The target is a DUF2487 domain-containing protein from Salisediminibacterium halotolerans.

Target sequence: MRWNAESLNYYAEAKEYVDTALIPLVPFNFQEKTQSAAEQGEYVQLLSEGIENQFAGRIMLTPPYTYLQTDSLKSQCEALKQWDDHLLEAGFAHRFYITGDPAWRSLSPAEEAEVIWMPPISLSSMEMKQVKSVISQQIDQIVPLITGRW

Starting minibinder: MKKQRLNYLAVLAVLIKKARKKKPKSLEEAQAIAQEVKDGDYELTEDAIEYFEERKNNLFLILSPPR

Here is the predicted structure of the unmutated complex.
Amino acid sequence: MRWNAESLNYYAEAKEYVDTALIPLVPFNFQEKTQSAAEQGEYVQLLSEGIENQFAGRIMLTPPYTYLQTDSLKSQCEALKQWDDHLLEAGFAHRFYITGDPAWRSLSPAEEAEVIWMPPISLSSMEMKQVKSVISQQIDQIVPLITGRW
Amino acid sequence: MKKQRLNYLAVLAVLIKKARKKKPKSLEEAQAIAQEVKDGDYELTEDAIEYFEERKNNLFLILSPPR
């Protein structure tokens, strides 16, 4: 399921089946490496959309979580904990965060939440067919990490 | 005969309603539920048809009972 009005019309009926939240982590950075941060955000959103598409009916794809990349890692993690607490309280027993930011490889907002780091791939020079193929290959690596928790 | 038009989200709601009653225990049972919807008195949109094809092997994981 997606965070939009149409999908949420059906959410109440599906609530006990939609037990997994998928959260794209999108960096925001105008201080340095602005282009790379934007490409990272696009990449993780494409990955997250493809993953939700395979398990539509069990996964809620949340709005992207946008963070100020120039903040301390401690501040970034503390802010994300509030988001994670909200999802846990709403009934999402499984929470997966998708990131291209290597700073998140050793961080998690909670012990039972999963942060999945995927090395970012620049997609801007690729044709759409090539983009779809690359994204599909990366999704195949992530899917077992999610289904292993079910 | 009046056919209800089902898009992808409406198909998902029907599948979950059937799964709640039938409580499928295997991929074959989950796929049988999906086949009931496909064979039902519905007009499926293109995205609803695509949903069945792309997810047929994942239906058990999608329609598993709540934990």

All structures and binding effects here are computed estimates, with no experimental test behind them.

Q: What happens on swapping the binder's tyrosine 8 to phenylalanine, leucine 61 to lysine and proline 66 to alanine?

A: Tyr8 in helix 1 touches target Ala56, Leu61 in helix 4 meets target Thr147 and Trp150, and loop residue Pro66 covers target Glu16 and Tyr17. The modelled interaction gets weaker, with no reliable pose. Lysine may dislike sitting near target Arg58.

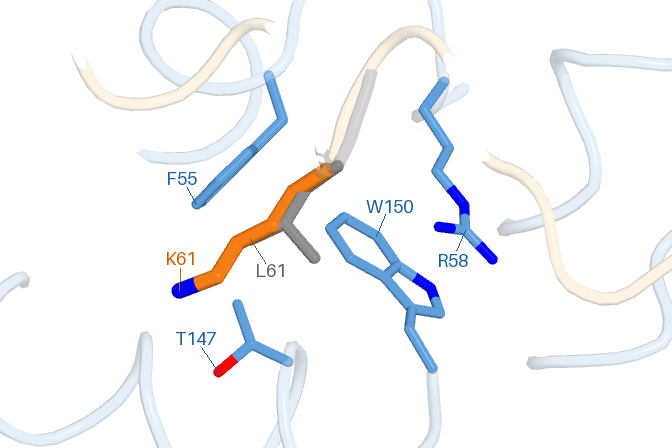
Leucine 61 to lysine near target Arg58 and Trp150, with the old side chain gray, the new orange and target residues blue. Only one of the repeated predictions is pictured each time, with dashes for its possible hydrogen bonds; only those that persist from model to model count as bonds in the text.

Q: How about alanine 13 to tyrosine and arginine 20 to phenylalanine, both in helix 1?

A: Ala13 rests on target Tyr10, while Arg20 bonds to the target's Glu13 backbone and Glu16 side chain. Predicted binding gets much weaker, and placement is uncertain. Losing that salt bridge could matter, as could crowding.

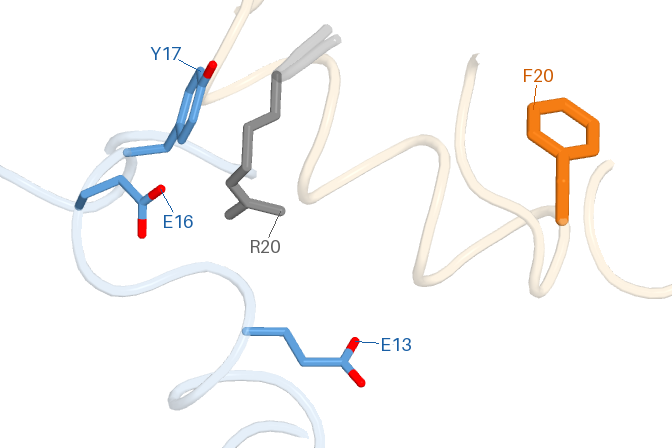
Arginine 20 to phenylalanine, overlaid on the earlier pose by target Glu13 and Glu16.

Q: What about leucine 12 to phenylalanine, isoleucine 16 to serine and arginine 55 to lysine?

A: In helix 1, Leu12 touches target Met1, Ala56 and Gly57, and Ile16 touches target Ala14 and Tyr17. Arg55 in helix 3 meets target Asn53 and Gln54. The variant is far inferior by the score and lacks a dependable pose. Serine plausibly gives up hydrophobic packing.

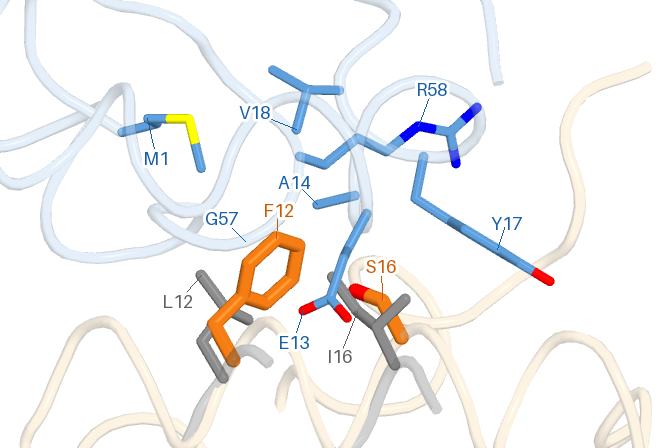
Leucine 12 to phenylalanine and isoleucine 16 to serine, near target Met1, Tyr17 and Gly57.

Q: And asparagine 7 to glutamine, arginine 20 to alanine and glutamate 54 to alanine?

A: Loop residue Asn7 hydrogen-bonds to target Glu6, Arg20 pairs with target Glu16, and Glu54 in helix 3 has no lasting contact. A much weaker binder is expected, its position unresolved. The missing salt bridge is again a suspect.

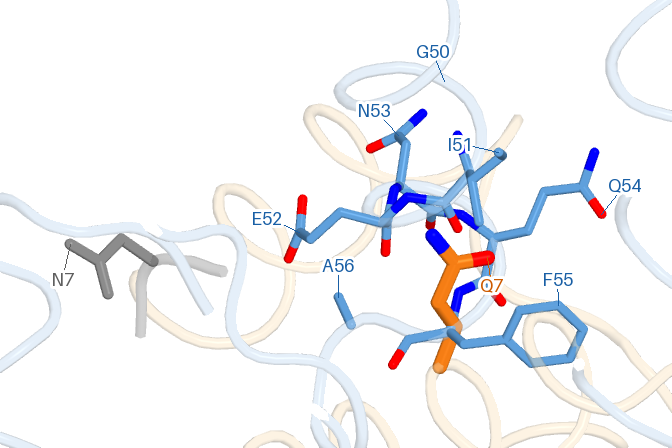
Asparagine 7 to glutamine, overlaid on the earlier pose with target Gly50 through Ala56.

Q: What comes of leucine 12 to methionine with isoleucine 62 to serine?

A: Both old residues touch target Gly57, and Ile62, in helix 4, also lies against target Phe55. The modelled interaction weakens sharply, leaving no trustworthy pose. Serine probably covers that ring poorly, though methionine may share the blame.

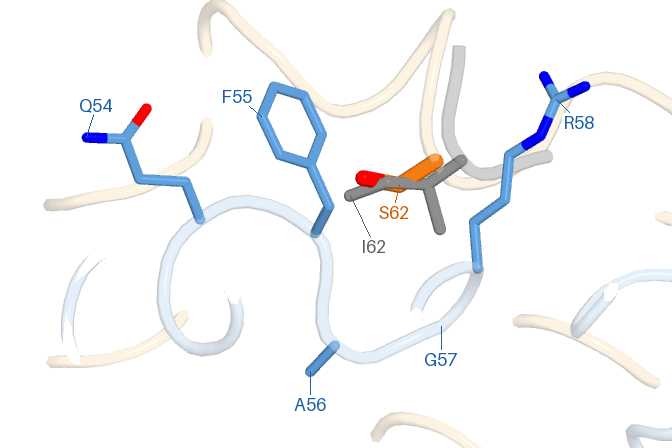
Isoleucine 62 to serine beside target Phe55 and Gly57.

Q: What does tyrosine 51 to lysine do alone?

A: From helix 3, Tyr51 hydrogen-bonds to the backbone of target Ala56. The swap is far inferior by the score, with no clear docking position. A flexible, charged chain probably cannot replace a rigid ring holding a hydroxyl in place.

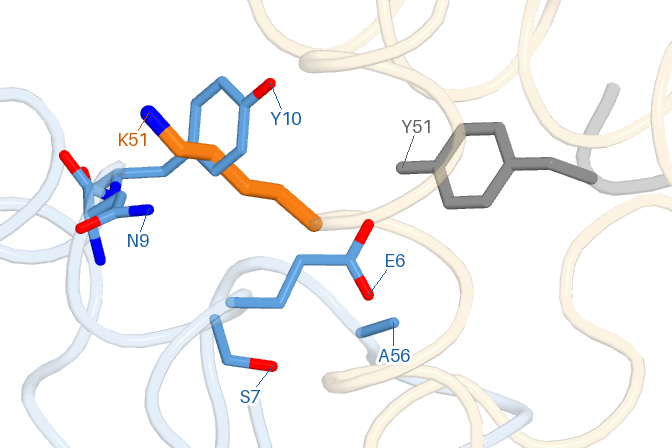
Tyrosine 51 to lysine, overlaid on the earlier pose with target Tyr10 and Ala56.

Q: How do glutamate 54 to aspartate and proline 66 to phenylalanine fare?

A: Glu54 has no regular target partner, and Pro66 lies on target Glu16 and Tyr17. Predicted binding is essentially unchanged, so the starting sequence remains the working design. Phe66 keeps the same partners and binder Pro65 now touches Tyr17, suggesting an accommodating patch.

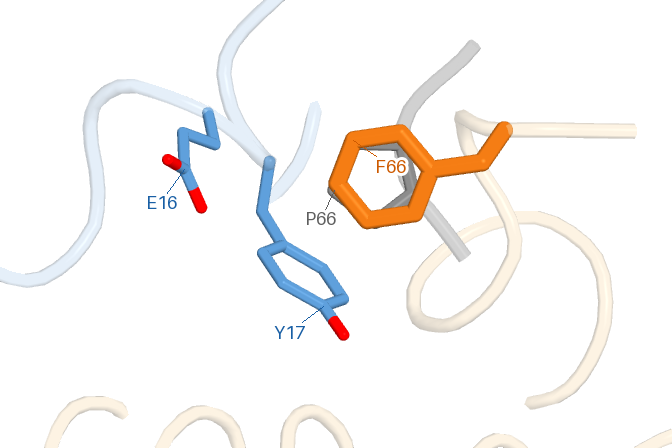
Proline 66 to phenylalanine by target Glu16 and Tyr17.

Q: What about alanine 13 to leucine and asparagine 58 to glutamine?

A: Ala13 touches target Tyr10. Loop residue Asn58 touches target Phe55 and hydrogen-bonds to the target's Gln54 backbone. The score is about level, and neither swap is kept. Leu13 also reaches target Glu13 while Gln58 drops the hydrogen bond, so the effects may cancel.

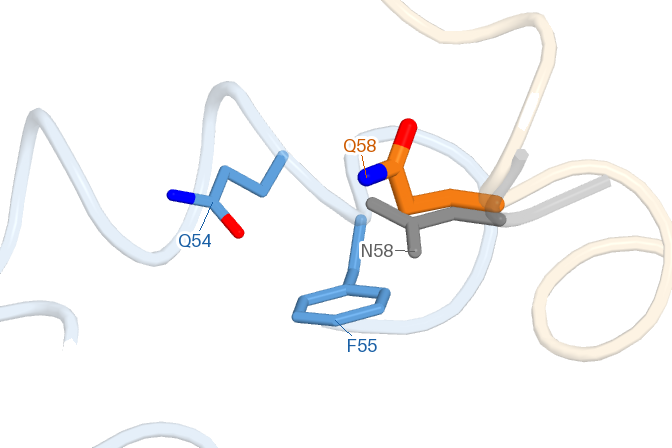
Asparagine 58 to glutamine near target Gln54 and Phe55.

Q: What follows from leucine 12 to glutamate?

A: Leu12 nestles against target Met1, Ala56 and Gly57. This is expected to be a far weaker binder, and no convincing pose emerges. Burying a charge against that nonpolar patch is likely costly.

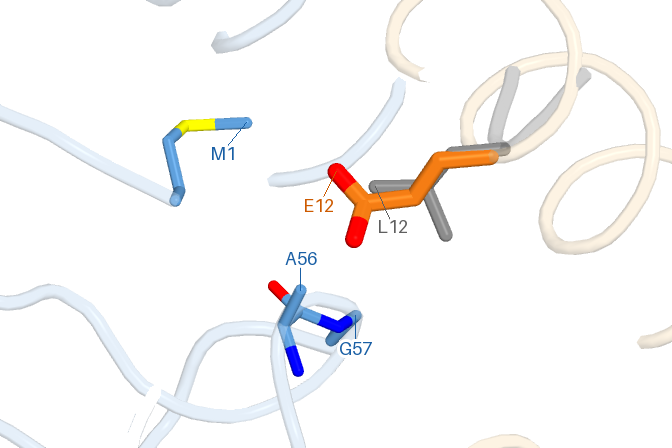
Leucine 12 to glutamate among target Met1, Ala56 and Gly57.

Q: How about arginine 20 to lysine with asparagine 58 to aspartate?

A: Arg20 bonds to target Glu13 and Glu16, and Asn58 meets target Gln54 and Phe55. The modelled interaction gets weaker. Yet Lys20 keeps both bonds and adds target Tyr17, and Asp58 still bonds to Gln54, so the contacts offer no clear explanation.

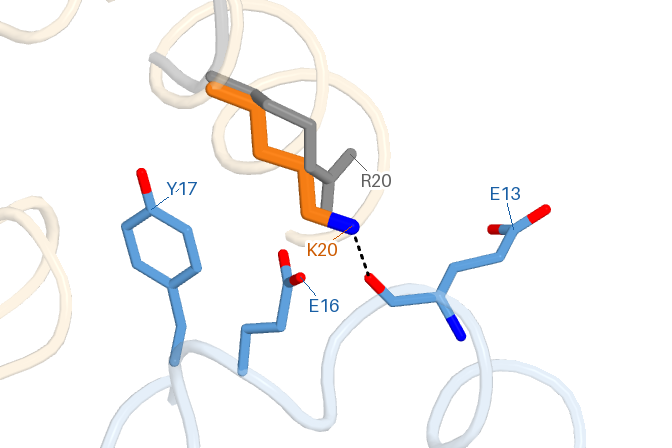
Arginine 20 to lysine with target Glu13, Glu16 and Tyr17.

Q: What happens with glutamate 54 to alanine and arginine 55 to histidine?

A: Glu54 makes no steady contact, while Arg55 touches target Asn53 and Gln54, bonding to the Asn53 backbone. The modelled interaction gets stronger, and this becomes the working design. His55 keeps that bond, adds another to the target's Ala56 backbone, and lies against target Gln54, Phe55 and Ala56. Its compact ring may fit better, although Ala54 could contribute indirectly.

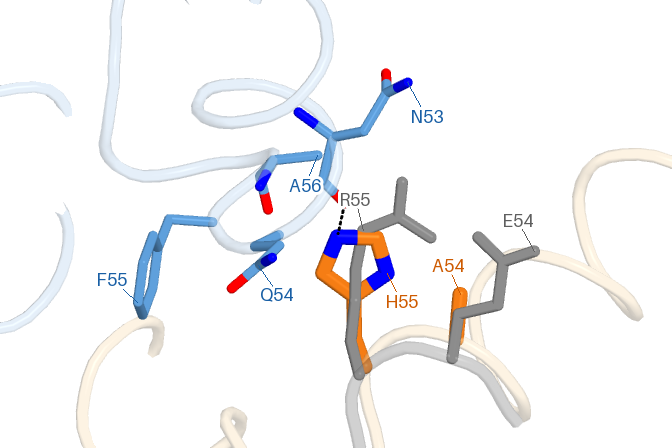
Arginine 55 to histidine and glutamate 54 to alanine, with target Asn53 through Ala56.

Q: What of tyrosine 51 to lysine together with leucine 63 to proline?

A: Tyr51 now both touches and bonds to target Ala56, and Leu63 in helix 4 grazes target Tyr17. Predicted binding is much weaker, with no settled pose. Lys51 was already damaging alone, and proline may also distort the helix.

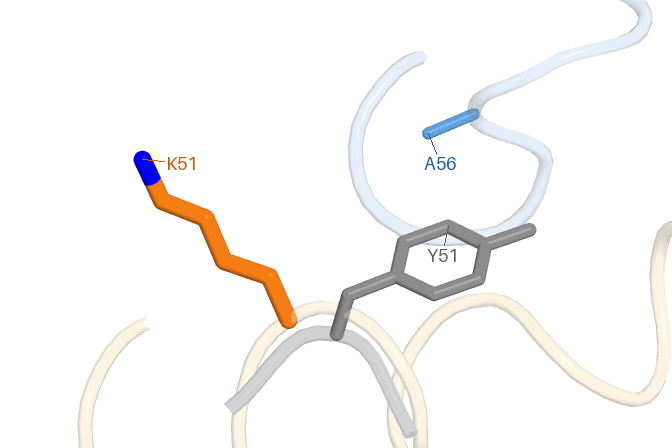
Tyrosine 51 to lysine, overlaid on the earlier pose at target Ala56.

Q: And tyrosine 8 to arginine with leucine 9 to valine, in helix 1?

A: Tyr8 only brushes target Met1, Glu52 and Ala56, while Leu9 sits on target Glu6, Ser7 and Tyr10. The pair is inferior by the score. Arg8 bonds to target Asn53 and Val9 keeps its partners, but binder His55 stops packing against target Phe55 and Ala56, perhaps outweighing the new bond.

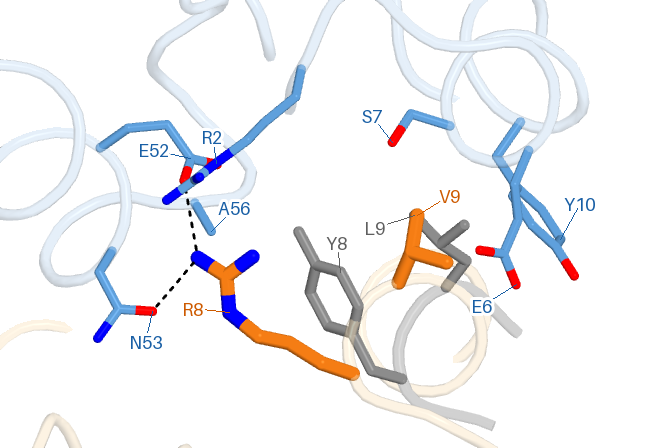
Leucine 9 to valine and tyrosine 8 to arginine, near target Glu6, Tyr10 and Asn53.

Q: What does alanine 19 to leucine do?

A: Ala19, in helix 1, lies against target Tyr17. The modelled interaction gets far weaker and the pose becomes unreliable. There is probably too little room for a larger side chain.

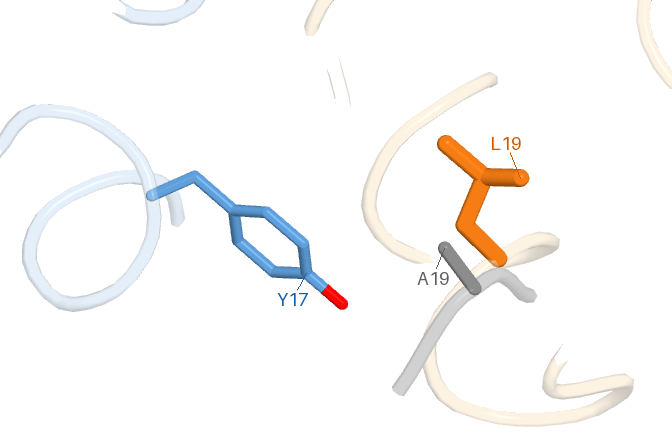
Alanine 19 to leucine beside target Tyr17.

Q: How does leucine 12 to isoleucine fare?

A: In the working design, Leu12 touches target Tyr10, Ala56 and Gly57. A stronger binder is expected, and the swap carries forward. Ile12 retains only Ala56, while binder Leu61 regains a contact with target Thr147 that lapsed when His55 and Ala54 arrived. The different branching may seat the binder better, though its own contacts do not explain the gain.

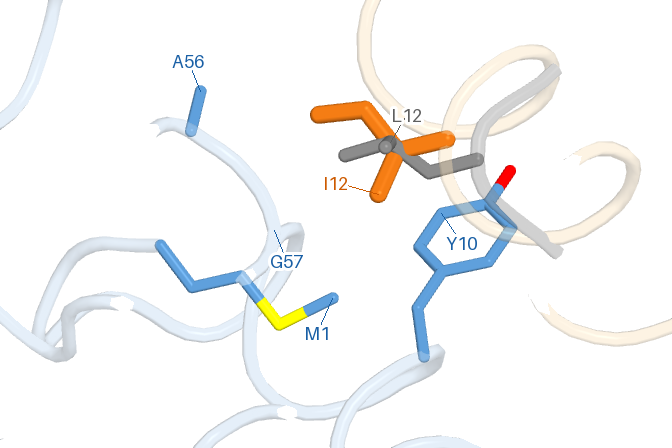
Leucine 12 to isoleucine with target Tyr10, Ala56 and Gly57.

Q: What about leucine 9 to alanine plus alanine 19 to leucine?

A: Leu9 covers target Glu6, Ser7 and Tyr10, and Ala19 meets target Tyr17. The result is far inferior by the score, without a credible pose. Leu19 may account for this, as it did similar harm alone, so the effect of Ala9 stays unknown.

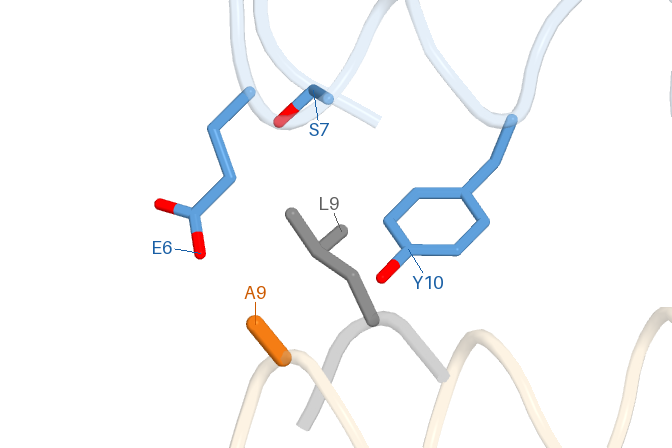
Leucine 9 to alanine by target Glu6, Ser7 and Tyr10.

Q: What comes of alanine 13 to isoleucine, glutamate 29 to aspartate and leucine 61 to tyrosine?

A: Ala13 touches target Tyr10, and Glu29 in helix 2 has no steady partner. Leu61 meets target Thr147 and Trp150, with a backbone hydrogen bond to target Arg58. The modelled interaction gets stronger, and all three swaps are kept. Ile13 adds target Glu13 and Tyr61 adds target Phe55, while Asp29 stays clear of the target. Broader packing may outweigh the hydrogen bonds lost from binder Asn7 and Arg20, but no single swap can be credited.

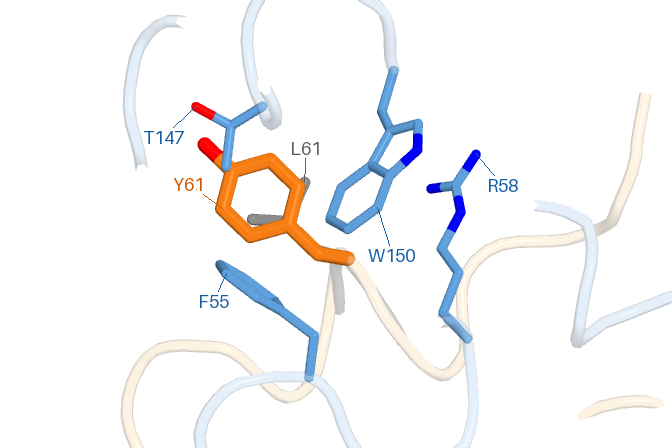
Leucine 61 to tyrosine among target Phe55, Arg58, Thr147 and Trp150.

That design is the best overall, far superior to the start by the score and with a confidently predicted interface.

Final sequence: MKKQRLNYLAVIIVLIKKARKKKPKSLEDAQAIAQEVKDGDYELTEDAIEYFEAHKNNLFYILSPPR

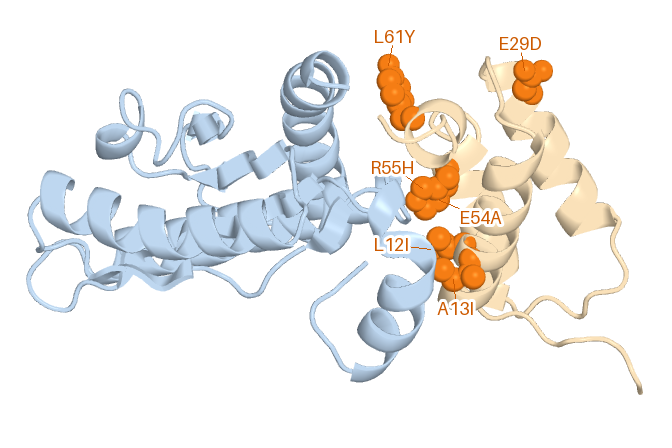
The final complex, with the target pale blue, the binder pale orange and changed side chains as orange spheres.

Along the binder's first helix, the predictions favor well-fitted hydrophobic residues: isoleucine at 12 against target Ala56, Leu9 and Ile13 on target Tyr10, and Ile16 and a small Ala19 on target Tyr17. Arg20 supplies a positive charge for target Glu16.

Around target Asn53 to Gly57, they favor backbone hydrogen bonds from binder Tyr51, His55 and Asn58. Binder Ile62 and Tyr61 cover target Phe55, with the tyrosine also reaching target Trp150.

The clearest things to avoid, each tested alone, are glutamate at 12, leucine at 19 and lysine at 51. Serine at 16 or 62 and an uncharged residue at 20 also look unfavorable, though that evidence comes only from combined swaps.